The target, an acylphosphatase from an unclassified Helicobacter: MTYHILATGKVQGVGFRNMTERLAKLLNLKGTVQNLENGQVEIYINADEKDLESLKASLFEGNSKSRLDKLDCKVIDDIDFEDFVVLR

The starting binder, a nanobody of 126 residues: EVQLVESGGGLVQPGGSLRLSCAASGRTSSIEAMAWFRQAPGQEREFVAGILWEGGATLYADSVRGRFTNSRDNSKNTLYLQMNSLRAEDTAVYYCAASLTNRIKYVLTGLGDTYWGQGTLVTVSS

A model of the two together, with the target as the first chain:
Amino acid sequence: MTYHILATGKVQGVGFRNMTERLAKLLNLKGTVQNLENGQVEIYINADEKDLESLKASLFEGNSKSRLDKLDCKVIDDIDFEDFVVLR
Amino acid sequence: EVQLVESGGGLVQPGGSLRLSCAASGRTSSIEAMAWFRQAPGQEREFVAGILWEGGATLYADSVRGRFTNSRDNSKNTLYLQMNSLRAEDTAVYYCAASLTNRIKYVLTGLGDTYWGQGTLVTVSS
């Protein structure tokens, strides 16, 4: 399945995109992560439900600088990503 | 301005292959992503395949996964779509699109600051 995720909180300028990339690579997940102008971080990810829940739990655990308040997740029409890429 | 010219369309039997090309010219340094869309008669234009300039990552509609492959040449001014195992439902006009943004929702929809080619017809028929 393909998930569209919006992360809300202290998530920009705190290494959140790099953490997301590392977690995605550990779980062998493909997709993208990108800062939005409104302060959110946007993630597209190819995952099953089990791997999505693992990713979400790790994102909430966070790093020493981030604070994740909310993840809004929805299923979208399947798009197959070949890599995981951090976008500017 | 960016200009896009597609080529490589034609008539092919089911199970056959075609390779489409899209040549970009003009202000190509502003391109952040390129994609192929297709439109069959009576249907809405749909996303087929894309490539993000940052990281070179490719993405595909589920309906073409494993059959179609995006690539680009060394100059990054020509995008190719290798189409294998073609089916009748692949019959459409194929459009090349160049996006000035790498926001995935705009790459997938072709909305926003996007340049379009004129299209090349692919017909898959016995």

Residues are numbered sequentially along each chain, without an antibody numbering scheme. Every structure and outcome here was computed, and none came from experiment.

The site combined the target's strand residues Thr32, Gln34, Leu36, Glu42 and Tyr44 with its C-terminal stretch, Asp78 to Arg88, where hydrophobic side chains lay among acidic ones. The nanobody's CDR2 and neighbouring framework ran along that stretch, with Thr58 and Tyr60 making backbone hydrogen bonds to target Glu82 and Asp80, respectively. CDR3 reached across the strands. Each mutant was made from, and compared with, the running best, which at first was the starting binder.

## Mutant 1: positions 59 and 103

Changing Leu59 to Ala in CDR2 and Arg103 to Gln in CDR3 was predicted to be highly deleterious. Leu59 had packed against target Ile79 and Phe81, while Arg103 had lain on target Leu36 and formed a salt bridge with Glu42. The mutant could not be placed reliably. Lost hydrophobic bulk, lost charge or both may have been responsible.

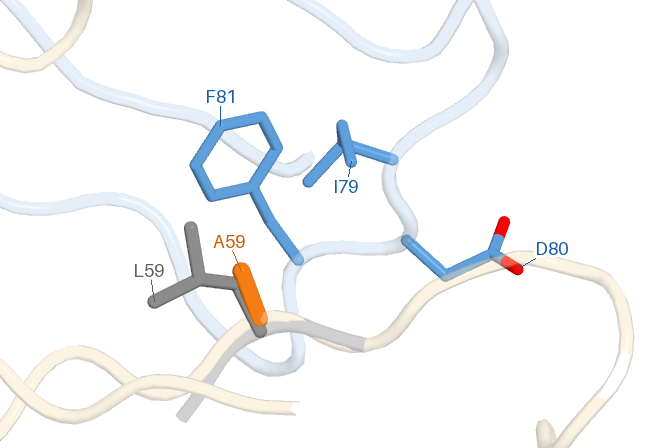
Leu59 to Ala beside target Ile79, Asp80 and Phe81, with the old side chain in gray, the new one in orange and target residues in blue. Only one of the repeated predictions is pictured each time, with dashes for its possible hydrogen bonds; the discussion ignores those that don't recur across predictions.

## Mutant 2: positions 59, 102 and 103

With Leu59 to Asn, Asn102 to Ile and Arg103 to Thr, predicted affinity fell sharply. Asn102, in CDR3, had hydrogen-bonded to target Gln34 and touched Leu87. Isoleucine's side chain cannot make that bond, threonine cannot form a salt bridge, and asparagine is a polar replacement for leucine. No dependable model of the complex emerged to separate these effects.

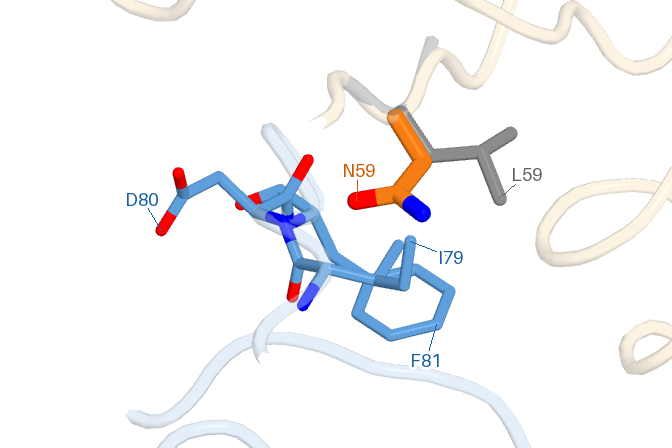
Leu59 to Asn, overlaid on the earlier design's pose, near target Ile79, Asp80 and Phe81.

## Mutant 3: position 102

Asn102 to Glu alone greatly weakened the modelled interaction. Glutamate still touched target Leu87 but made no hydrogen bond to Gln34. Elsewhere, binder Glu54 lost its hydrogen bond to the backbone of target Arg88, and binder Arg65 its salt bridge with target Asp80. The short, neutral amide probably suited Gln34 better than a longer acid.

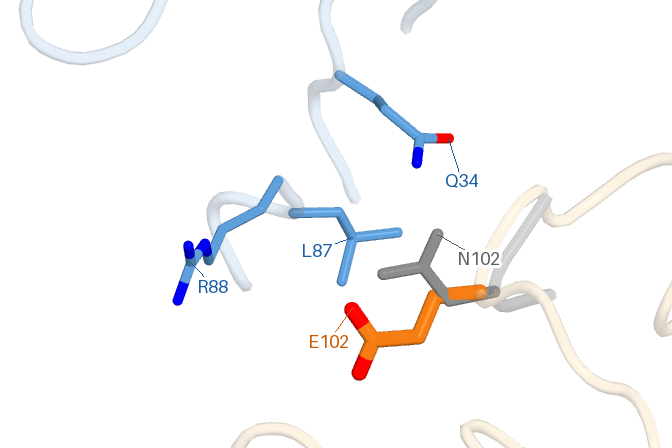
Asn102 to Glu among target Gln34, Leu87 and Arg88.

## Mutant 4: positions 52, 58 and 103

Predicted binding was reduced by Leu52 to Ile and Thr58 to Arg in CDR2, combined with Arg103 to Asn. Arg58 kept the backbone hydrogen bond to target Glu82 and replaced threonine's side-chain hydrogen bond with a salt bridge and packing. However, Ile52 only grazed target Leu87, on which leucine had packed, and Asn103 gave up the salt bridge to target Glu42. Binder Ile104 also lost contact with target Phe81. Such losses plausibly outweighed the new ion pair.

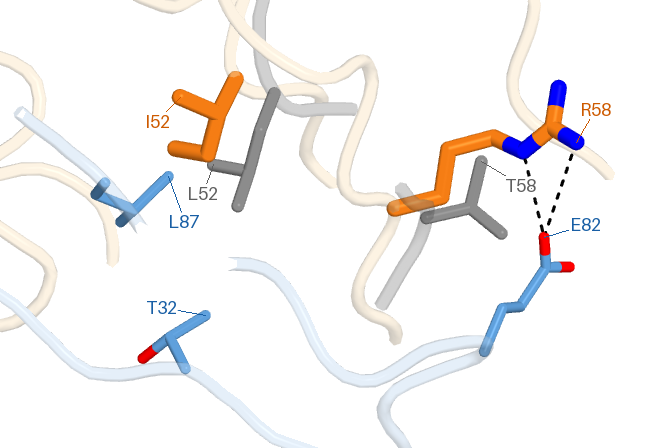
Thr58 to Arg and Leu52 to Ile, with target Thr32, Glu82 and Leu87.

## Mutant 5: position 104

Ile104 to Trp, in CDR3, was predicted to be severely damaging. Isoleucine had nestled among target Thr32, Tyr44, Phe81 and Leu87, whereas the tryptophan mutant had no well-defined binding position. The large, rigid indole was probably too much for that space.

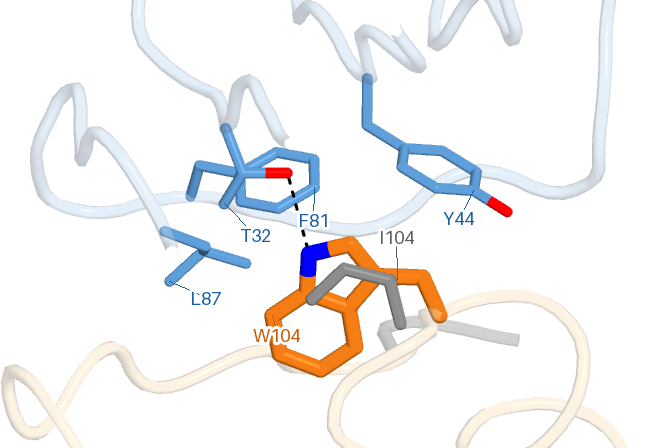
Ile104 to Trp, with target Thr32, Tyr44, Phe81 and Leu87.

## Mutant 6: positions 57 and 102

Pairing Ala57 to Gln in CDR2 with Asn102 to Leu caused a large decrease in predicted affinity. Alanine had rested on target Val85, where a longer side chain might not fit, and leucine could not replace asparagine's hydrogen bond to target Gln34. The placement of the mutant was too uncertain to test either explanation.

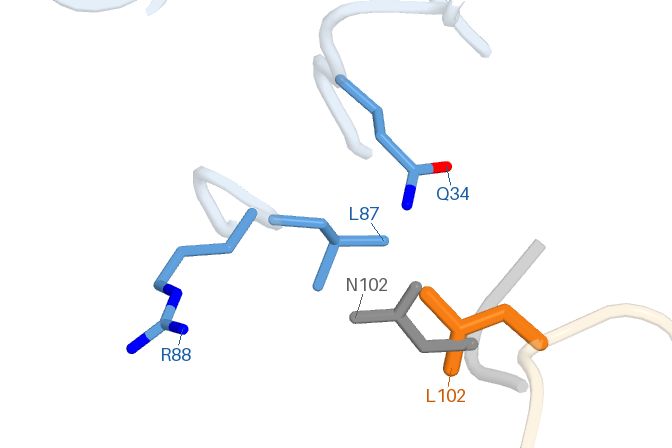
Asn102 to Leu, superimposed on the earlier design's pose, beside target Gln34, Leu87 and Arg88.

## Mutant 7: positions 104 and 108

The modelled interaction became much weaker with Ile104 to Met and Leu108 to Gln, both in CDR3. Methionine retained target Tyr44 and Phe81 but lost Thr32 and Leu87, suggesting that an unbranched chain filled the space less well. Gln108 still met target Ile79, but with a polar side chain in place of a hydrocarbon. Either substitution could have contributed.

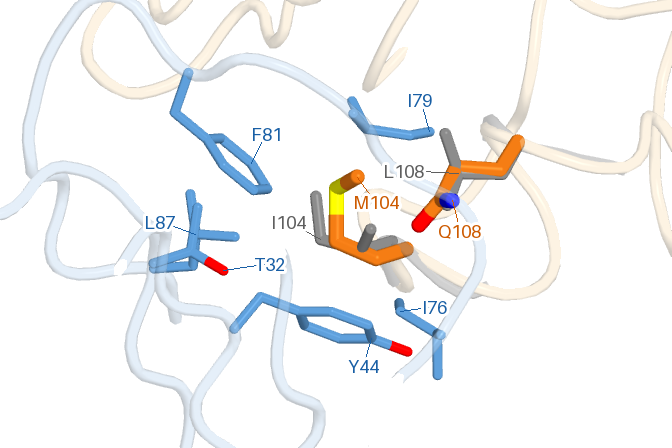
Ile104 to Met and Leu108 to Gln, with target Thr32, Tyr44, Ile79, Phe81 and Leu87.

## Mutant 8: positions 57 and 104

Ala57 to Lys together with Ile104 to Asn was predicted to be strongly deleterious. The substitutions introduced a long, charged chain where alanine had met target Val85, and an amide where isoleucine had packed on target Tyr44 and Phe81. Both were plausibly poor matches for these nonpolar surfaces, although no credible complex was obtained.

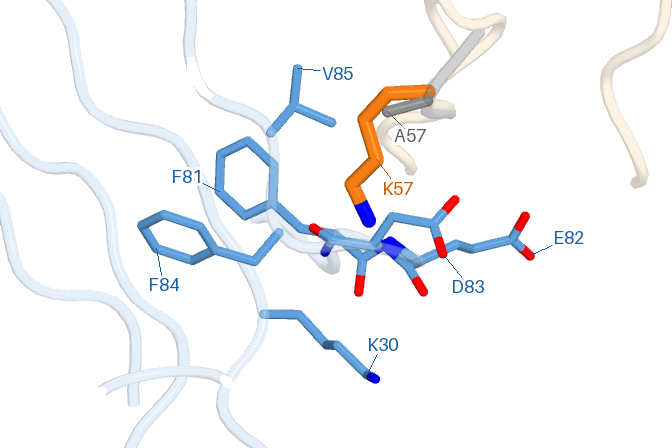
Ala57 to Lys, laid onto the earlier design's pose, near target Phe81, Glu82, Asp83 and Val85.

## Mutant 9: position 107

Val107 to Ile, in CDR3, was predicted to be beneficial, and this mutant became the running best. Neither side chain made a persistent contact with the target. Binder Leu52 even lost its packing on target Leu87, and binder Glu54 its hydrogen bond to target Arg88. The contacts therefore did not explain the gain.

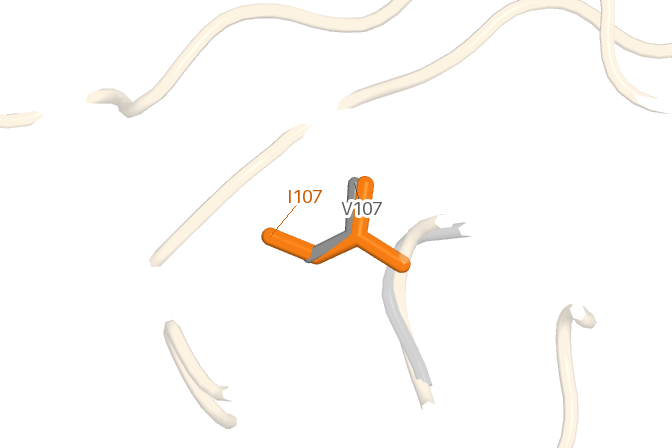
Val107 to Ile, with no target residue near enough to be drawn.

## Mutant 10: positions 59 and 102

On the Ile107 background, Leu59 to Tyr and Asn102 to Gln decreased predicted affinity. Tyrosine packed on target Ile79 and Phe81, as leucine had. Glutamine exchanged the hydrogen bond to target Gln34 for one to the backbone of Arg88 and touched Leu87, as binder Leu52 now did again. The redirected amide or the tyrosine hydroxyl may have been the liability.

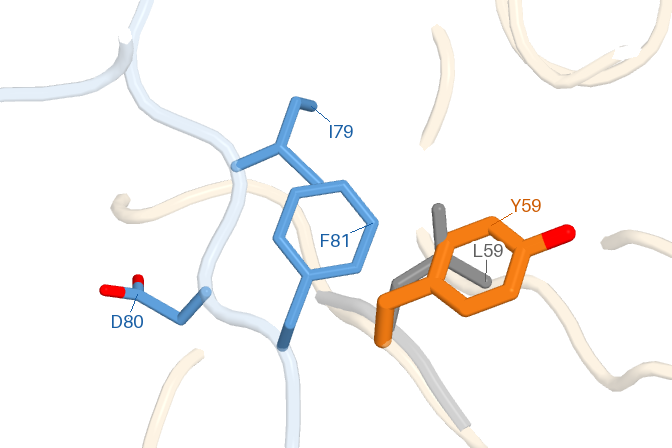
Leu59 to Tyr beside target Ile79, Asp80 and Phe81.

## Mutant 11: position 59

Predicted binding was greatly reduced by Leu59 to Val. Valine still reached target Ile79 and Phe81, but the nanobody's framework residue Phe47 no longer packed on Ile79. Hydrophobicity alone was apparently insufficient, and the shorter side chain may have left this cluster loosely filled.

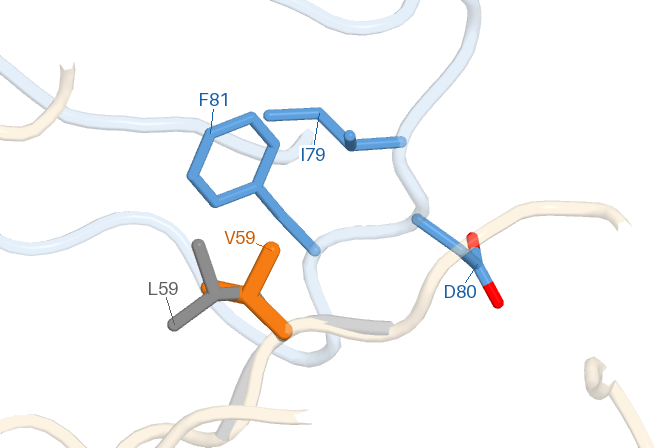
Leu59 to Val next to target Ile79, Asp80 and Phe81.

## Mutant 12: position 108

Leu108 to Arg was predicted to be very damaging. Arginine kept the contact with target Ile79. Binder Ala57 gained packing on target Val85 and binder Asn102 a hydrogen bond to the backbone of target Arg88, while binder Asp62 lost its packing on target Asp78. Despite the acidic residues nearby, arginine found no salt bridge, and it probably covered Ile79 less favorably than leucine.

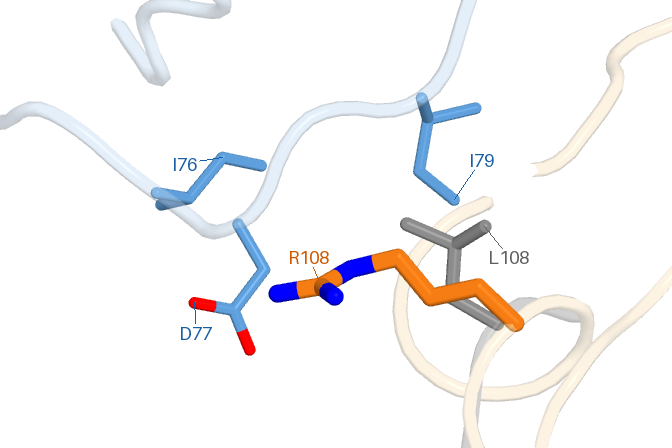
Leu108 to Arg near target Ile76, Asp77 and Ile79.

## Mutant 13: positions 59, 101 and 105

The modelled interaction grew stronger with Leu59 to Phe and, in CDR3, Thr101 to Ser and Lys105 to Arg. All three entered the running best. Phenylalanine offered target Ile79 and Phe81 a broader, still nonpolar surface. Position 101 made no steady contact before or after, and Arg105 only brushed target His4, Glu42 and Tyr44, where lysine had brushed Tyr44. The ring was a plausible source of the gain, but was not tested alone.

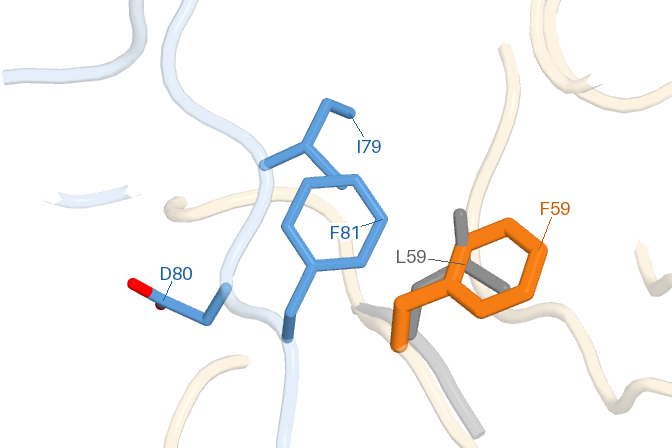
Leu59 to Phe alongside target Ile79, Asp80 and Phe81.

## Mutant 14: positions 52 and 58

Combining Leu52 to Phe with Thr58 to Arg was predicted to be advantageous, and both were carried forward. Leu52 had by then been packing on target Val85 and Leu87; phenylalanine spanned Thr32 and Leu87, while binder Ile104 lost contact with Leu87. Arg58 again kept its backbone hydrogen bond to target Glu82 and added packing and a salt bridge. Arg58 had also appeared in the unfavorable mutant 4, so its own contribution remained uncertain.

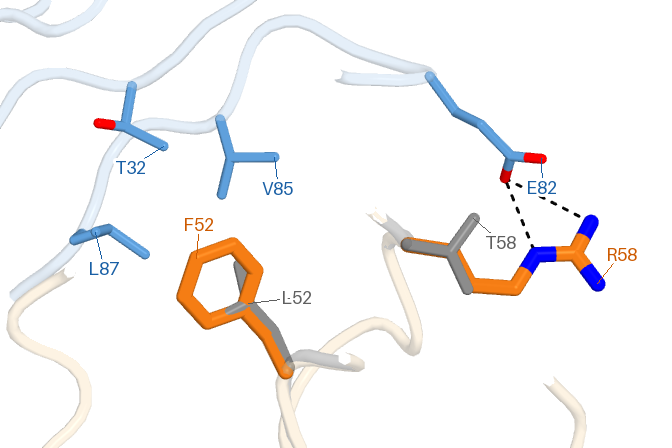
Thr58 to Arg and Leu52 to Phe, with target Thr32, Glu82, Val85 and Leu87.

## Mutant 15: position 54

Glu54 to Tyr, in CDR2, was predicted to be roughly neutral, and the running best kept its glutamate. That residue had now been forming a salt bridge with target Arg88, whereas tyrosine made no lasting contact. The ion pair apparently contributed little, perhaps because Arg88, at the end of the chain, was mobile and well solvated.

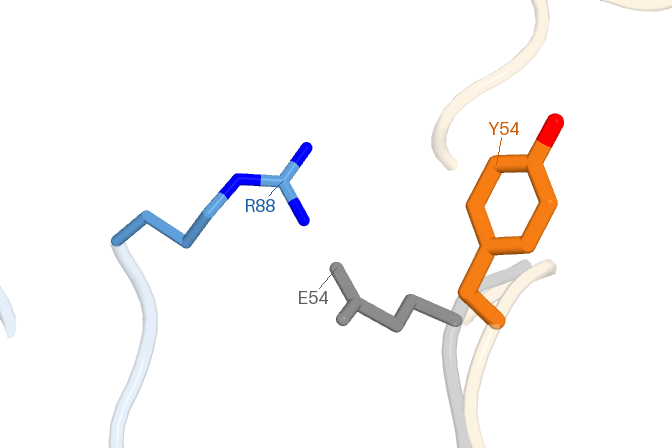
Glu54 to Tyr near target Arg88.

## Mutant 16: positions 52 and 108

Predicted affinity dropped steeply with Phe52 to Asn and Leu108 to Tyr. Asparagine kept target Leu87 but lost Thr32. Tyrosine extended beyond target Ile79 to Tyr44 and Ile76, while binder Tyr60 gained a hydrogen bond to target Glu82 and binder Asp62 came close to the like-charged target Asp80. The added contacts evidently did not compensate, whether the cost lay in a polar residue at 52 or a bulky one at 108.

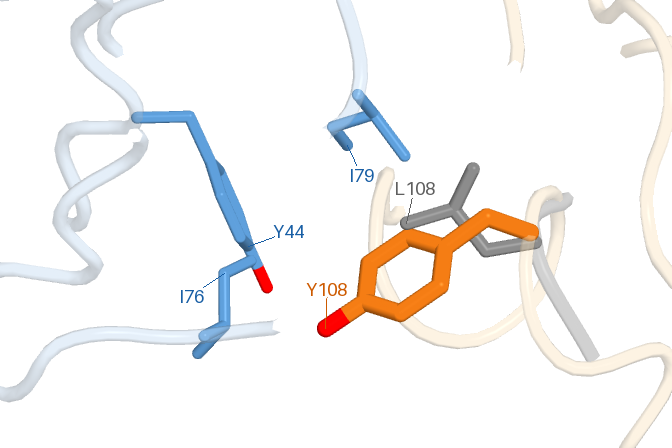
Leu108 to Tyr among target Tyr44, Ile76 and Ile79.

## Mutant 17: positions 52, 57 and 59

Phe52 to Leu, Ala57 to Asp and Phe59 to Arg together made the modelled interaction far weaker. No trustworthy binding arrangement was found. Ala57 had lain at the fringe of target Asp83 and Val85, so aspartate risked repulsion, while arginine brought a charge to the position facing target Ile79 and Phe81. These were likelier causes than Leu52, which earlier designs had accommodated.

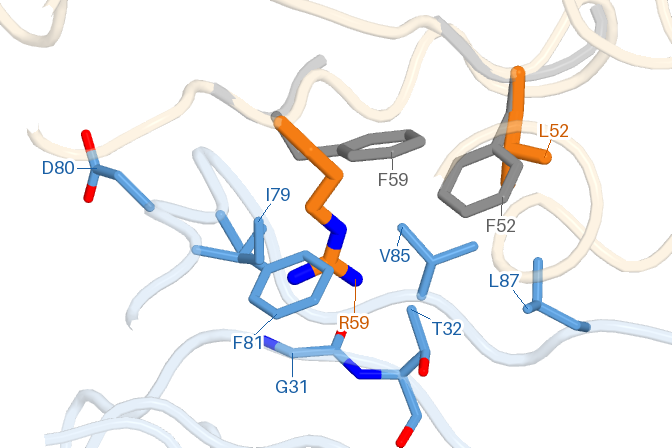
Phe59 to Arg and Phe52 to Leu, overlaid on the earlier design's pose, with target Thr32, Ile79, Phe81 and Leu87.

## Mutant 18: position 59

Phe59 to Tyr greatly reduced predicted binding. Both rings packed on target Ile79 and Phe81, so the contacts offered no explanation. The only chemical difference was a hydroxyl, which may have been crowded or poorly solvated there, an inference also consistent with mutant 10.

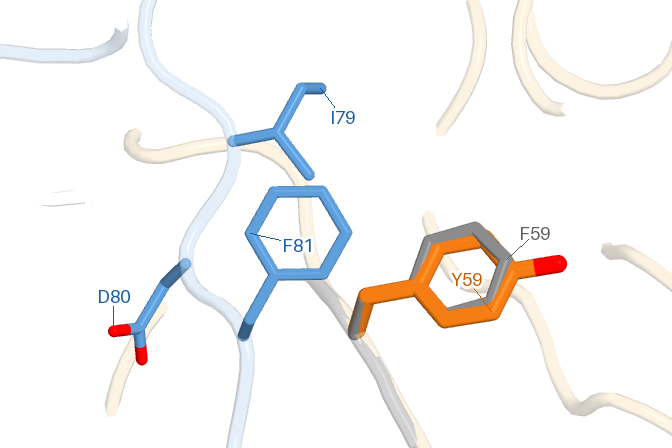
Phe59 to Tyr beside target Ile79, Asp80 and Phe81.

## The resulting design

Mutant 14 was the best design overall, with a confidently modelled interface and predicted binding far better than at the start. It carried Leu52 to Phe, Thr58 to Arg, Leu59 to Phe, Thr101 to Ser, Lys105 to Arg and Val107 to Ile.

Its sequence: EVQLVESGGGLVQPGGSLRLSCAASGRTSSIEAMAWFRQAPGQEREFVAGIFWEGGARFYADSVRGRFTNSRDNSKNTLYLQMNSLRAEDTAVYYCAASLSNRIRYILTGLGDTYWGQGTLVTVSS

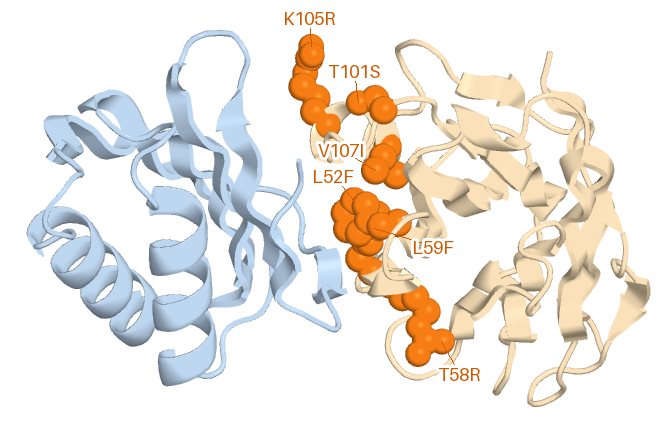
The whole final complex, with the target in pale blue, the binder in pale orange and the side chains that differ from the start as orange spheres.

The predictions favored closely fitted, nonpolar cover for target Ile79, Phe81 and Tyr44. This came from the binder's Phe or Leu at 59, Ile at 104 and Leu at 108, supported by Phe47. Phe at 52 extended the cover to target Thr32 and Leu87, although it was introduced only together with Arg58. Ile was preferred to Val at 107, for reasons the contacts did not reveal.

Around this core, the favored designs kept backbone hydrogen bonds from binder positions 58 and 60 to target Glu82 and Asp80, and a short amide at 102 for target Gln34. The best design paired Arg58 and Arg103 with target Glu82 and Glu42, though neither arginine was tested alone. The salt bridge from binder Glu54 to target Arg88 appeared dispensable.

Single substitutions argued against Val or Tyr at 59, Trp at 104, Arg at 108 and Glu at 102. Combined substitutions suggested, less firmly, avoiding larger polar or charged residues at 57, polar residues at 52 and 104, and loss of the charge at 103. Across the site, the predictions favored side chains that matched the target in shape and polarity over those that merely touched more of it.